Nanobody variants against a bacterial four helix bundle protein

The surface covered by this nanobody lay across two helices of its target, a bacterial four helix bundle protein, and took in the loop residues beside them. It offered a hydrophobic patch of methionine, valine, leucine and aromatic side chains, set among glutamates, lysines and neutral polar residues.

Target sequence: MLKSYKDLEVYKISYKTALSLHQMTLEFPKHEQYELGSQMRRAATSIPLNIVEGFGRRSSSTDFKNFLRIALGSCNEVMVLLEMIKDLGYLENKVFQELNETYDHLARQIYRLLESWK

Starting nanobody: EVQLVESGGGLVQAGGSLRLSCAASGFNVGYYIFGWYRQAPGKQRVVVASIYYNGSTDYPDSVKGRFTISRDNAKNTVYLQMNSLKPEDTAVYYCAKNPFIKGAPKHWGQGTQVTVSS

In silico complex, binder last:
Amino acid sequence: MLKSYKDLEVYKISYKTALSLHQMTLEFPKHEQYELGSQMRRAATSIPLNIVEGFGRRSSSTDFKNFLRIALGSCNEVMVLLEMIKDLGYLENKVFQELNETYDHLARQIYRLLESWK
Amino acid sequence: EVQLVESGGGLVQAGGSLRLSCAASGFNVGYYIFGWYRQAPGKQRVVVASIYYNGSTDYPDSVKGRFTISRDNAKNTVYLQMNSLKPEDTAVYYCAKNPFIKGAPKHWGQGTQVTVSS
């Protein structure tokens, strides 16, 4: 039974991963913390925030689904940014693959929630 | 304050087992990447186990199948289970919070001595 947005697995995953990416961006060279790091933090935090806003409006299936689509788009944005920082030489391939798979898995879960809602 | 405290080292006969613990304080182990390292006398510190964000692990061939890294988020602790110990495993063992980006860890424990007698 869903009493709160905190009961959603997509919220739990997106919140935890946003905090991890936040910490990762603080490891970047200072200029990147304010460039790609800033974009990455914004995209990663957008995912749980849009899930929460959509959940708050869930009496409208259309509204909830629209916010879930926005969250899904932010997952794709994070994955592109992860590939950029890998290609720029910041990440070992193993770390990139694991973070990328985490966001791909999250995106698939958001999509399933979107498809199954009402 | 970020701290890592290793424990569980000691003297053990070849073929024996030890479990090392790395208690963390000042941060949540669930958000980061960790490694166990060892340093034999006169040698450089080398990685012997890594645990990544999604829980996947990696080991050099010299310890693969004998060593297992794990983490317990509830106890905020990282472990190294060492089985089938050999005299060449004798070293000071360190845990470290590995960076997400390329580079050496900045946060180390004080180390725990493991001595394997023949």
């Amino acid at each position: 039974m869903l009493k709160s947005y905190k009961d959603l697995e997509v919220y739990k995953i997106s919140y935890k991963t946003a905090l991890s990416l936040h910490q990762m961006t603080l490891e970047f060279p200072k200029h990147e913390q304010y460039e790609l790091g800033s974009q990455m933090r914004r995209a990663a935090t957008s995912i749980p925030l849009n899930i929460v806003e959509g959940f708050g409006r869930r009496s409208s299936s259309t509204d909830f689904k629209n916010f879930l689509r926005i969250a899904l788009g932010s997952c794709n944005e994070v994955m592109v940014l992860l590939e950029m920082i890998k290609d720029l030489g910041y990440l070992e391939n193993k770390v990139f693959q694991e973070l990328n798979e985490t966001y791909d898995h999250l995106a698939r879960q958001i999509y399933r929630l979107l498809e199954s809602w009402k | 304050e970020v701290q890592l405290v290793e424990s569980g080292g000691g003297l053990v006969q070849a073929g024996g087992s030890l479990r090392l613990s790395c208690a963390a304080s000042g941060f949540n182990v669930g958000y980061y990447i960790f490694g166990w390292y060892r340093q034999a006398p006169g040698k450089q510190r080398v990685v012997v186990a890594s645990i990544y964000y999604n829980g996947s692990t990696d080991y050099p061939d010299s310890v693969k199948g004998r060593f297992t890294i794990s983490r317990d988020n509830a106890k905020n602790t990282v472990y190294l289970q060492m089985n089938s110990l050999k005299p060449e495993d004798t070293a000071v063992y360190y845990c470290a919070k590995n960076p997400f980006i390329k580079g050496a860890p900045k946060h180390w424990g004080q180390g725990t001595q493991v001595t394997v007698s023949s």

None of these binders was made or assayed, and all structures and binding effects are computed predictions. Residues are numbered sequentially along each chain, without an antibody numbering scheme.

At the start, CDR1 lay mainly along the target helix bearing K16, S20 and Q23, CDR2 reached the helix bearing K94, V95 and E98, and CDR3 covered target M24, E27, F28 and the loop from G89 to E92. Each step mutated the working design, meaning the best nanobody so far, and was compared with it.

The first step combined Y52N in CDR2 with F100H in CDR3. Y52 had rested against target K94, V95 and E98, while F100 had contacted target M24 and E27 and made a backbone hydrogen bond to E27. Introduced together, the mutations produced a large loss in predicted binding and were dropped. The variant could not be placed reliably on the target. Both changes reduced hydrophobic surface, but this step alone could not divide the blame.

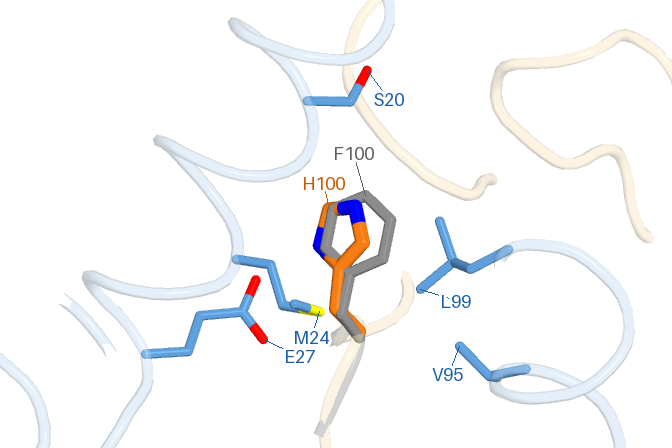
F100H is shown near target S20, M24, E27, V95 and L99, with the old side chain gray, the new one orange and target residues blue. These views use one predicted model apiece and draw its polar contacts as dashes; the text goes by what most predictions agree on, which may be fewer bonds.

P99K replaced a CDR3 proline that only grazed target E27. The variant's predicted affinity was maintained, and the working design kept P99. The lysine lay against E27, while binder Y53 gained contact with target T102 and binder F100 with target L99. The loop apparently did not depend on proline's rigidity, though the added contacts brought no net benefit.

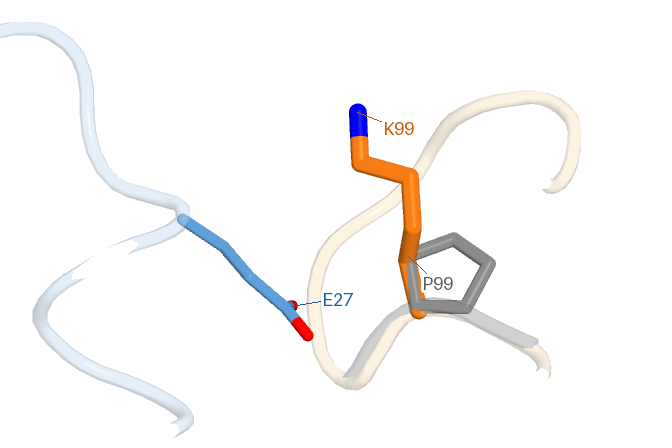
P99K is shown beside target E27.

P99V put valine in place of the same proline at the edge of target E27. Were the binder to take it on, the expected result would be a severe loss of binding, so P99 stayed. No dependable bound structure emerged. Since lysine was tolerated, the trouble may have been valine's branching next to the backbone, which can restrict a loop's shape.

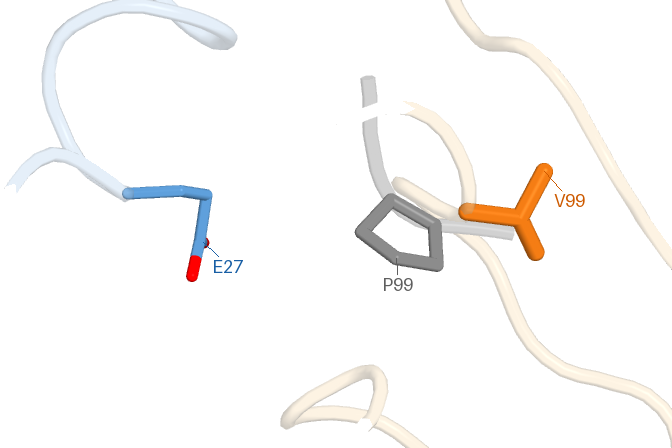
P99V is shown beside target E27.

G30N added a side chain in CDR1, where glycine had scarcely reached target K16. The modelling suggested that it enhanced recognition of the target, and it entered the working design. N30 lay against K16 and hydrogen bonded to it. Elsewhere, binder Y53 gained target T102 and binder I33 lost target V95. Giving the lysine a side chain to rest against probably accounted for the gain.

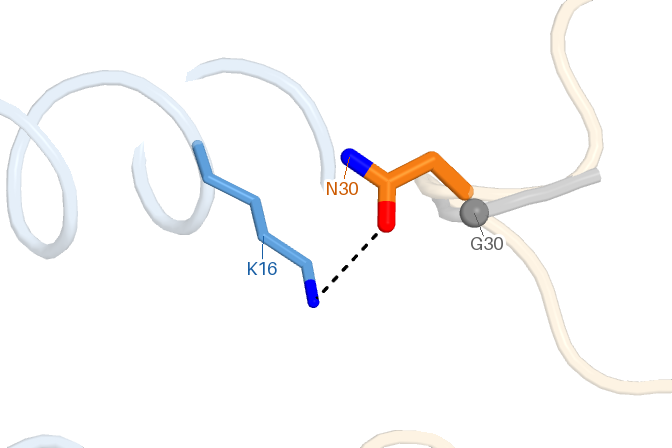
G30N is shown beside target K16.

The next step paired N30E with I101Y. N30 had bonded to target K16, and I101 in CDR3 had contacted target E27, F28 and Y90. In the working design, the pair produced a large loss in computed binding and was discarded. E30 formed a salt bridge with K16. Y101 kept the backbone bond to E27 but otherwise rested only on Y90, and binder Y53 shifted from target K16 and T17 toward E98. A poorly seated tyrosine may have outweighed the salt bridge, although neither mutation was isolated.

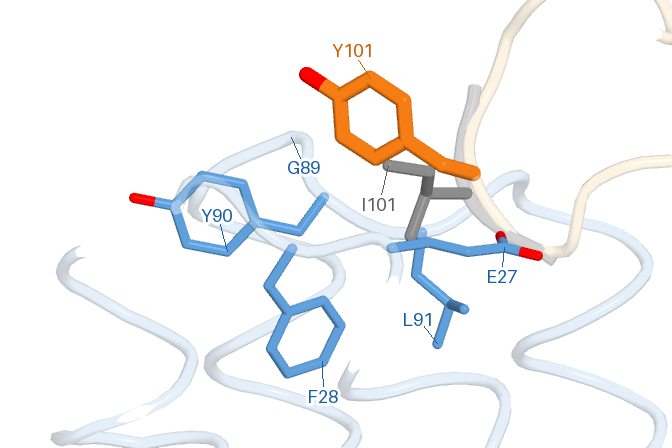
I101Y is shown among target E27, F28, G89, Y90 and L91.

N30T exchanged the asparagine bonded to target K16 for threonine. Predicted affinity held about level, and N30 was retained. T30 touched K16 without the hydrogen bond, and binder N54 lost its bonds to target E98 and T102. This suggested that contact with K16 mattered more at position 30 than the particular bond.

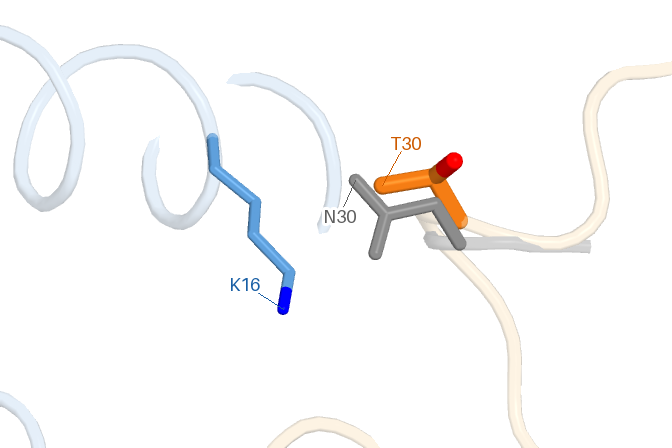
N30T is shown beside target K16.

F100L removed the CDR3 ring that lay against target M24 and E27. Adopting it would be expected to weaken binding greatly, and F100 stayed. The variant had no trustworthy placement from which to read contacts. Leucine is also hydrophobic, so the site probably required the size or flat shape of phenylalanine as well.

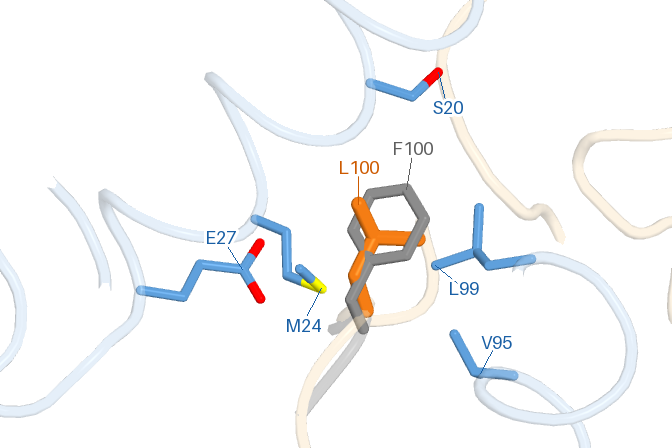
F100L is shown near target S20, M24, E27, V95 and L99.

S56G removed a CDR2 hydroxyl that hydrogen bonded to target E98. The modelling indicated little effect on recognition, and the working design was unchanged. Glycine made almost no contact with E98, implying that the serine's bond was worth little, as is common where water competes for the same partners.

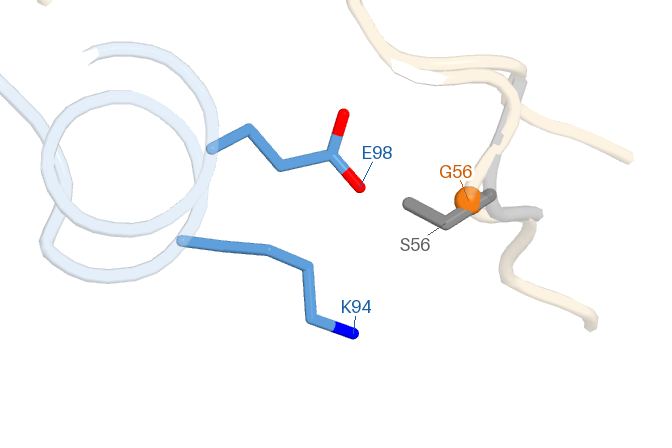
S56G is shown near target K94 and E98.

Y52N was then made alone, replacing the ring that spanned target K94, V95 and E98. It produced no net change in predicted binding and was not carried forward. N52 touched only E98, while binder Y53 traded its side-chain contacts with target K16 and T17 for hydrogen bonds to K16 and E98. The ring at 52 thus seemed dispensable, which pointed to F100H as the likelier cause of the first step's loss.

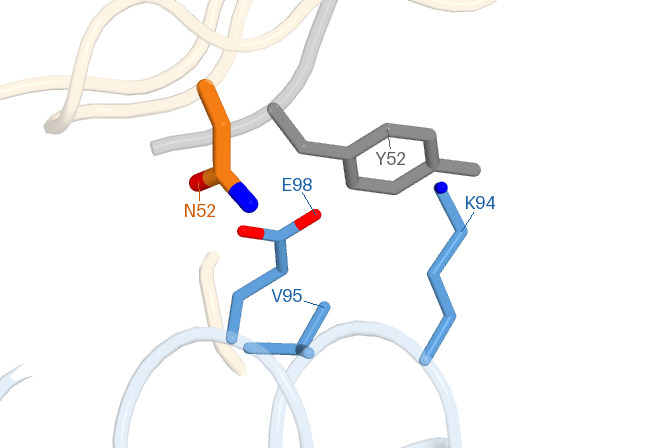
Y52N is shown near target K94, V95 and E98.

N54G removed a CDR2 side chain that hydrogen bonded to target T102 and the backbone of target E98. The variant's computed affinity was essentially unchanged, and N54 remained. G54 bonded to E98 through its own backbone, and binder Y53 gained a bond to target S20, which may have compensated.

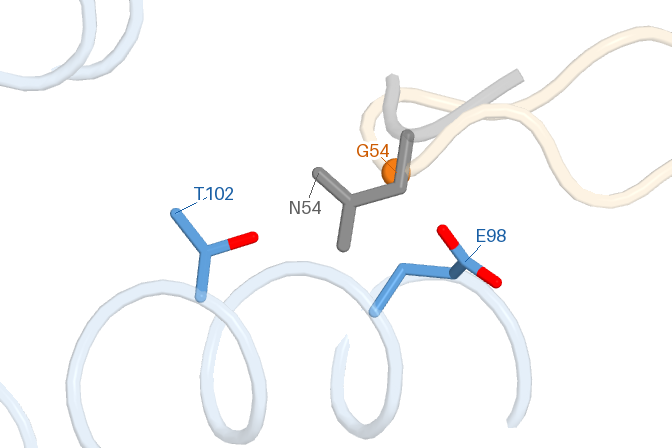
N54G is shown near target E98 and T102.

Y52K put a positive charge where tyrosine had met target K94, V95 and E98. Were it adopted, the predicted result would be a loss of binding, so Y52 stayed. K52 formed a salt bridge with E98 but left K94 and V95. The tolerated asparagine had left them too, so the penalty more likely came from the charge, perhaps through nearness to target K94 or the cost of shedding water.

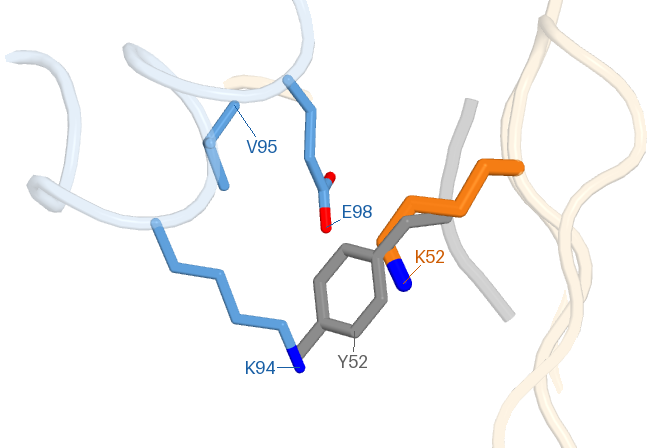
Y52K is shown near target K94, V95 and E98.

Y32H changed a CDR1 tyrosine that lay against target Q23 and hydrogen bonded to it. The modelling suggested improved recognition, and H32 joined N30 in the working design. Histidine kept the Q23 contact without the bond. Binder I33 regained target V95 as Y52 lost it, and binder Y53 exchanged side-chain contacts with target K16 and T17 for bonds to K16 and E98. A smaller ring may have let the loops settle better, but similar Y53 shifts had occurred without benefit, so the contacts did not fully explain the gain.

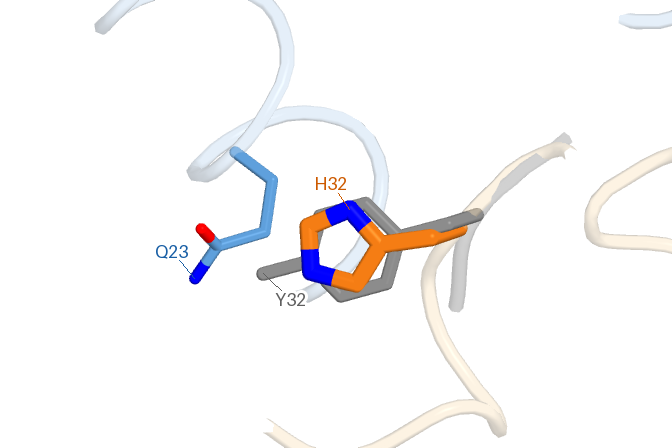
Y32H is shown beside target Q23.

K102L altered the CDR3 lysine that ran along target G89, Y90, L91 and E92 and bonded backbone to backbone with Y90. Introduced into the working design, it produced a loss in predicted binding and was set aside. Leucine kept that bond and the Y90 contact but turned toward target F28 and P29. In CDR1, N30 lost its hold on target K16 and Y31 its backbone bond to target S20. The new position may have tilted the binder at the expense of these distant contacts.

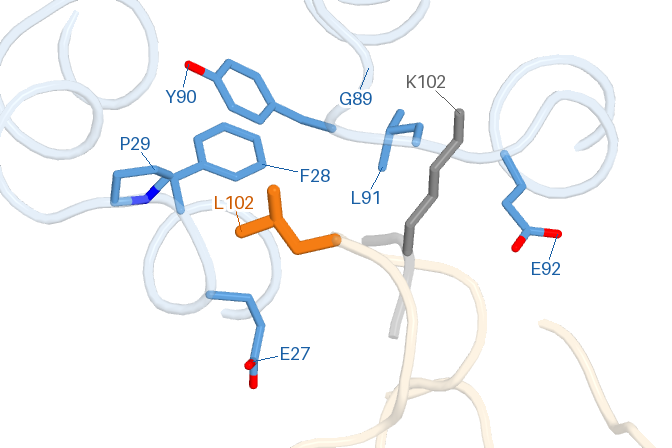
K102L is shown between target E27 to P29 and G89 to E92.

I101F enlarged the isoleucine that contacted target E27, F28 and Y90. The variant's predicted affinity decreased, and I101 was kept. Phenylalanine preserved those contacts and also reached target M24, I85 and L91, so contacts alone did not explain the loss. Crowding or strain from an aromatic ring was a possible cause, consistent with the earlier pair containing I101Y.

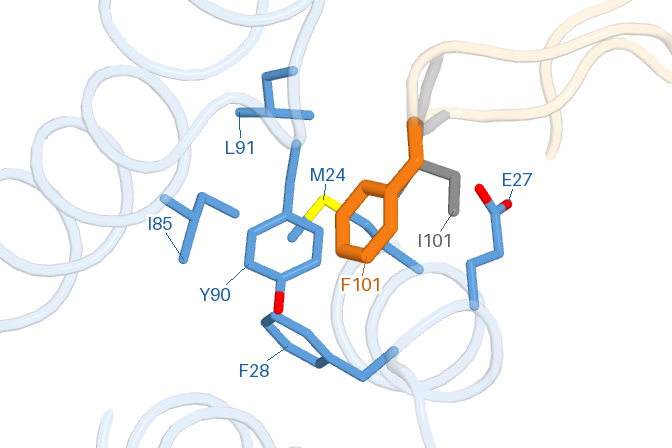
I101F is shown among target M24, E27, F28, I85, Y90 and L91.

S56H and P105E came together. S56 had hydrogen bonded to target E98, while P105 in CDR3 had no lasting contact with the target. With both in place, the expected result was an improvement in binding, and both entered the working design. H56 bonded to E98 and also lay against it, whereas E105 made no consistent contact. Binder I101 gained target M24 and A104 gained target E27, while binder F100 lost target S20 and K102 lost target G89. Either fuller cover of E98 or a resettled CDR3 could have been responsible.

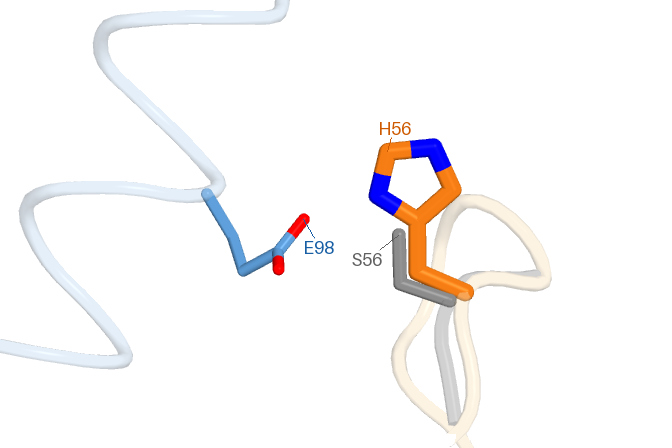
S56H is shown beside target E98.

Y53F was paired with K102M. Y53 had contacted target S20, E98, L99 and T102, hydrogen bonding to T102 and the backbones of E98 and L99, and K102 had lain along target Y90, L91 and E92. The modelling suggested that recognition was unaffected, and neither mutation was kept. F53 lost those side-chain bonds but covered the same residues, and binder N54 picked up a bond to T102. M102 reproduced the lysine's contacts. Unless opposing effects cancelled, neither the hydroxyl nor the charge was essential.

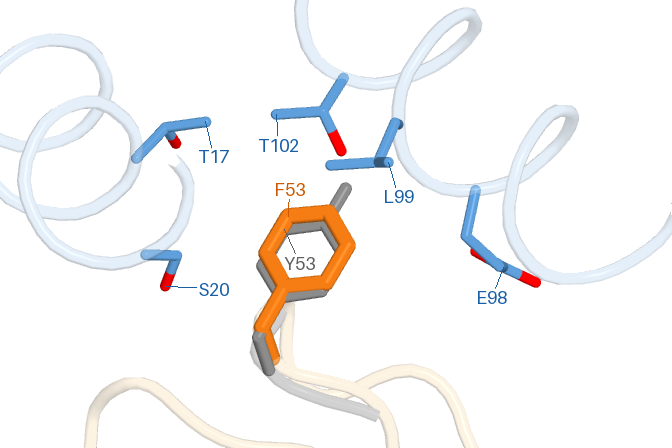
Y53F is shown among target T17, S20, E98, L99 and T102.

Y53T removed the whole ring from its place among target S20, E98, L99 and T102. It produced no net change in computed binding, and Y53 stayed. Threonine kept only the S20 contact and a backbone bond to target K16. Binder N54 gained bonds to T102 and the E98 backbone, and binder R71 no longer sat close to the like charge of K16. These shifts may have offset the missing ring and a lost bond from binder Y31 to S20.

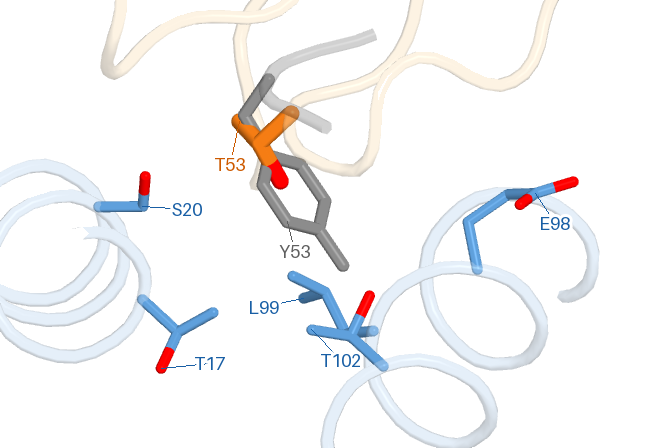
Y53T is shown among target T17, S20, E98, L99 and T102.

K102V shortened the side chain lying along target Y90, L91 and E92. Predicted affinity was maintained, and the working design kept K102. Valine preserved those contacts and the backbone bond to Y90. Taken with methionine and leucine, this suggested that staying on the target loop mattered more than charge, though leucine had been tried in an earlier working design.

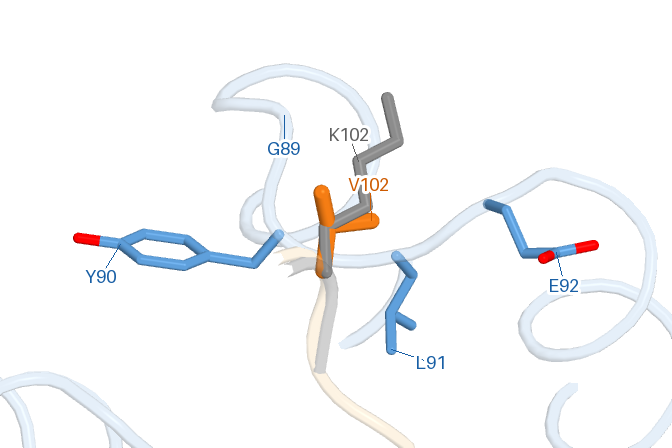
K102V is shown beside target G89, Y90, L91 and E92.

The best design overall carried G30N, Y32H, S56H and P105E. It was predicted to bind far better than the start, and its interface was modelled with confidence.

Final nanobody: EVQLVESGGGLVQAGGSLRLSCAASGFNVNYHIFGWYRQAPGKQRVVVASIYYNGHTDYPDSVKGRFTISRDNAKNTVYLQMNSLKPEDTAVYYCAKNPFIKGAEKHWGQGTQVTVSS

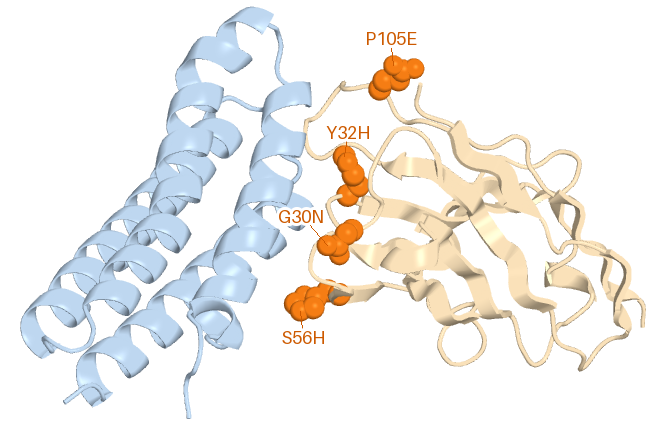
The final complex is shown with the target pale blue, the binder pale orange and the side chains that differ from the start as orange spheres.

The predictions favored a binder anchored by CDR3, with phenylalanine at 100 against target M24, V95 and L99, isoleucine at 101 against target F28 and Y90, and both backbones bonded to target E27. Position 102 accepted lysine, valine or, within a pair, methionine, each following the target loop from Y90 to E92. In CDR1 the predictions favored a small polar side chain at 30 that reached target K16, and histidine over tyrosine at 32 beside target Q23. CDR2 was more forgiving around target E98, accepting smaller neutral residues one at a time at 52, 53, 54 and 56, while H56 was supported only in company with E105.

The changes to avoid, on these predictions, were leucine and probably histidine at 100, aromatic rings at 101, valine at 99, leucine at 102 and lysine at 52. Extra contacts and new salt bridges were unreliable guides on this surface, where predicted binding appeared to depend most on the fit of CDR3.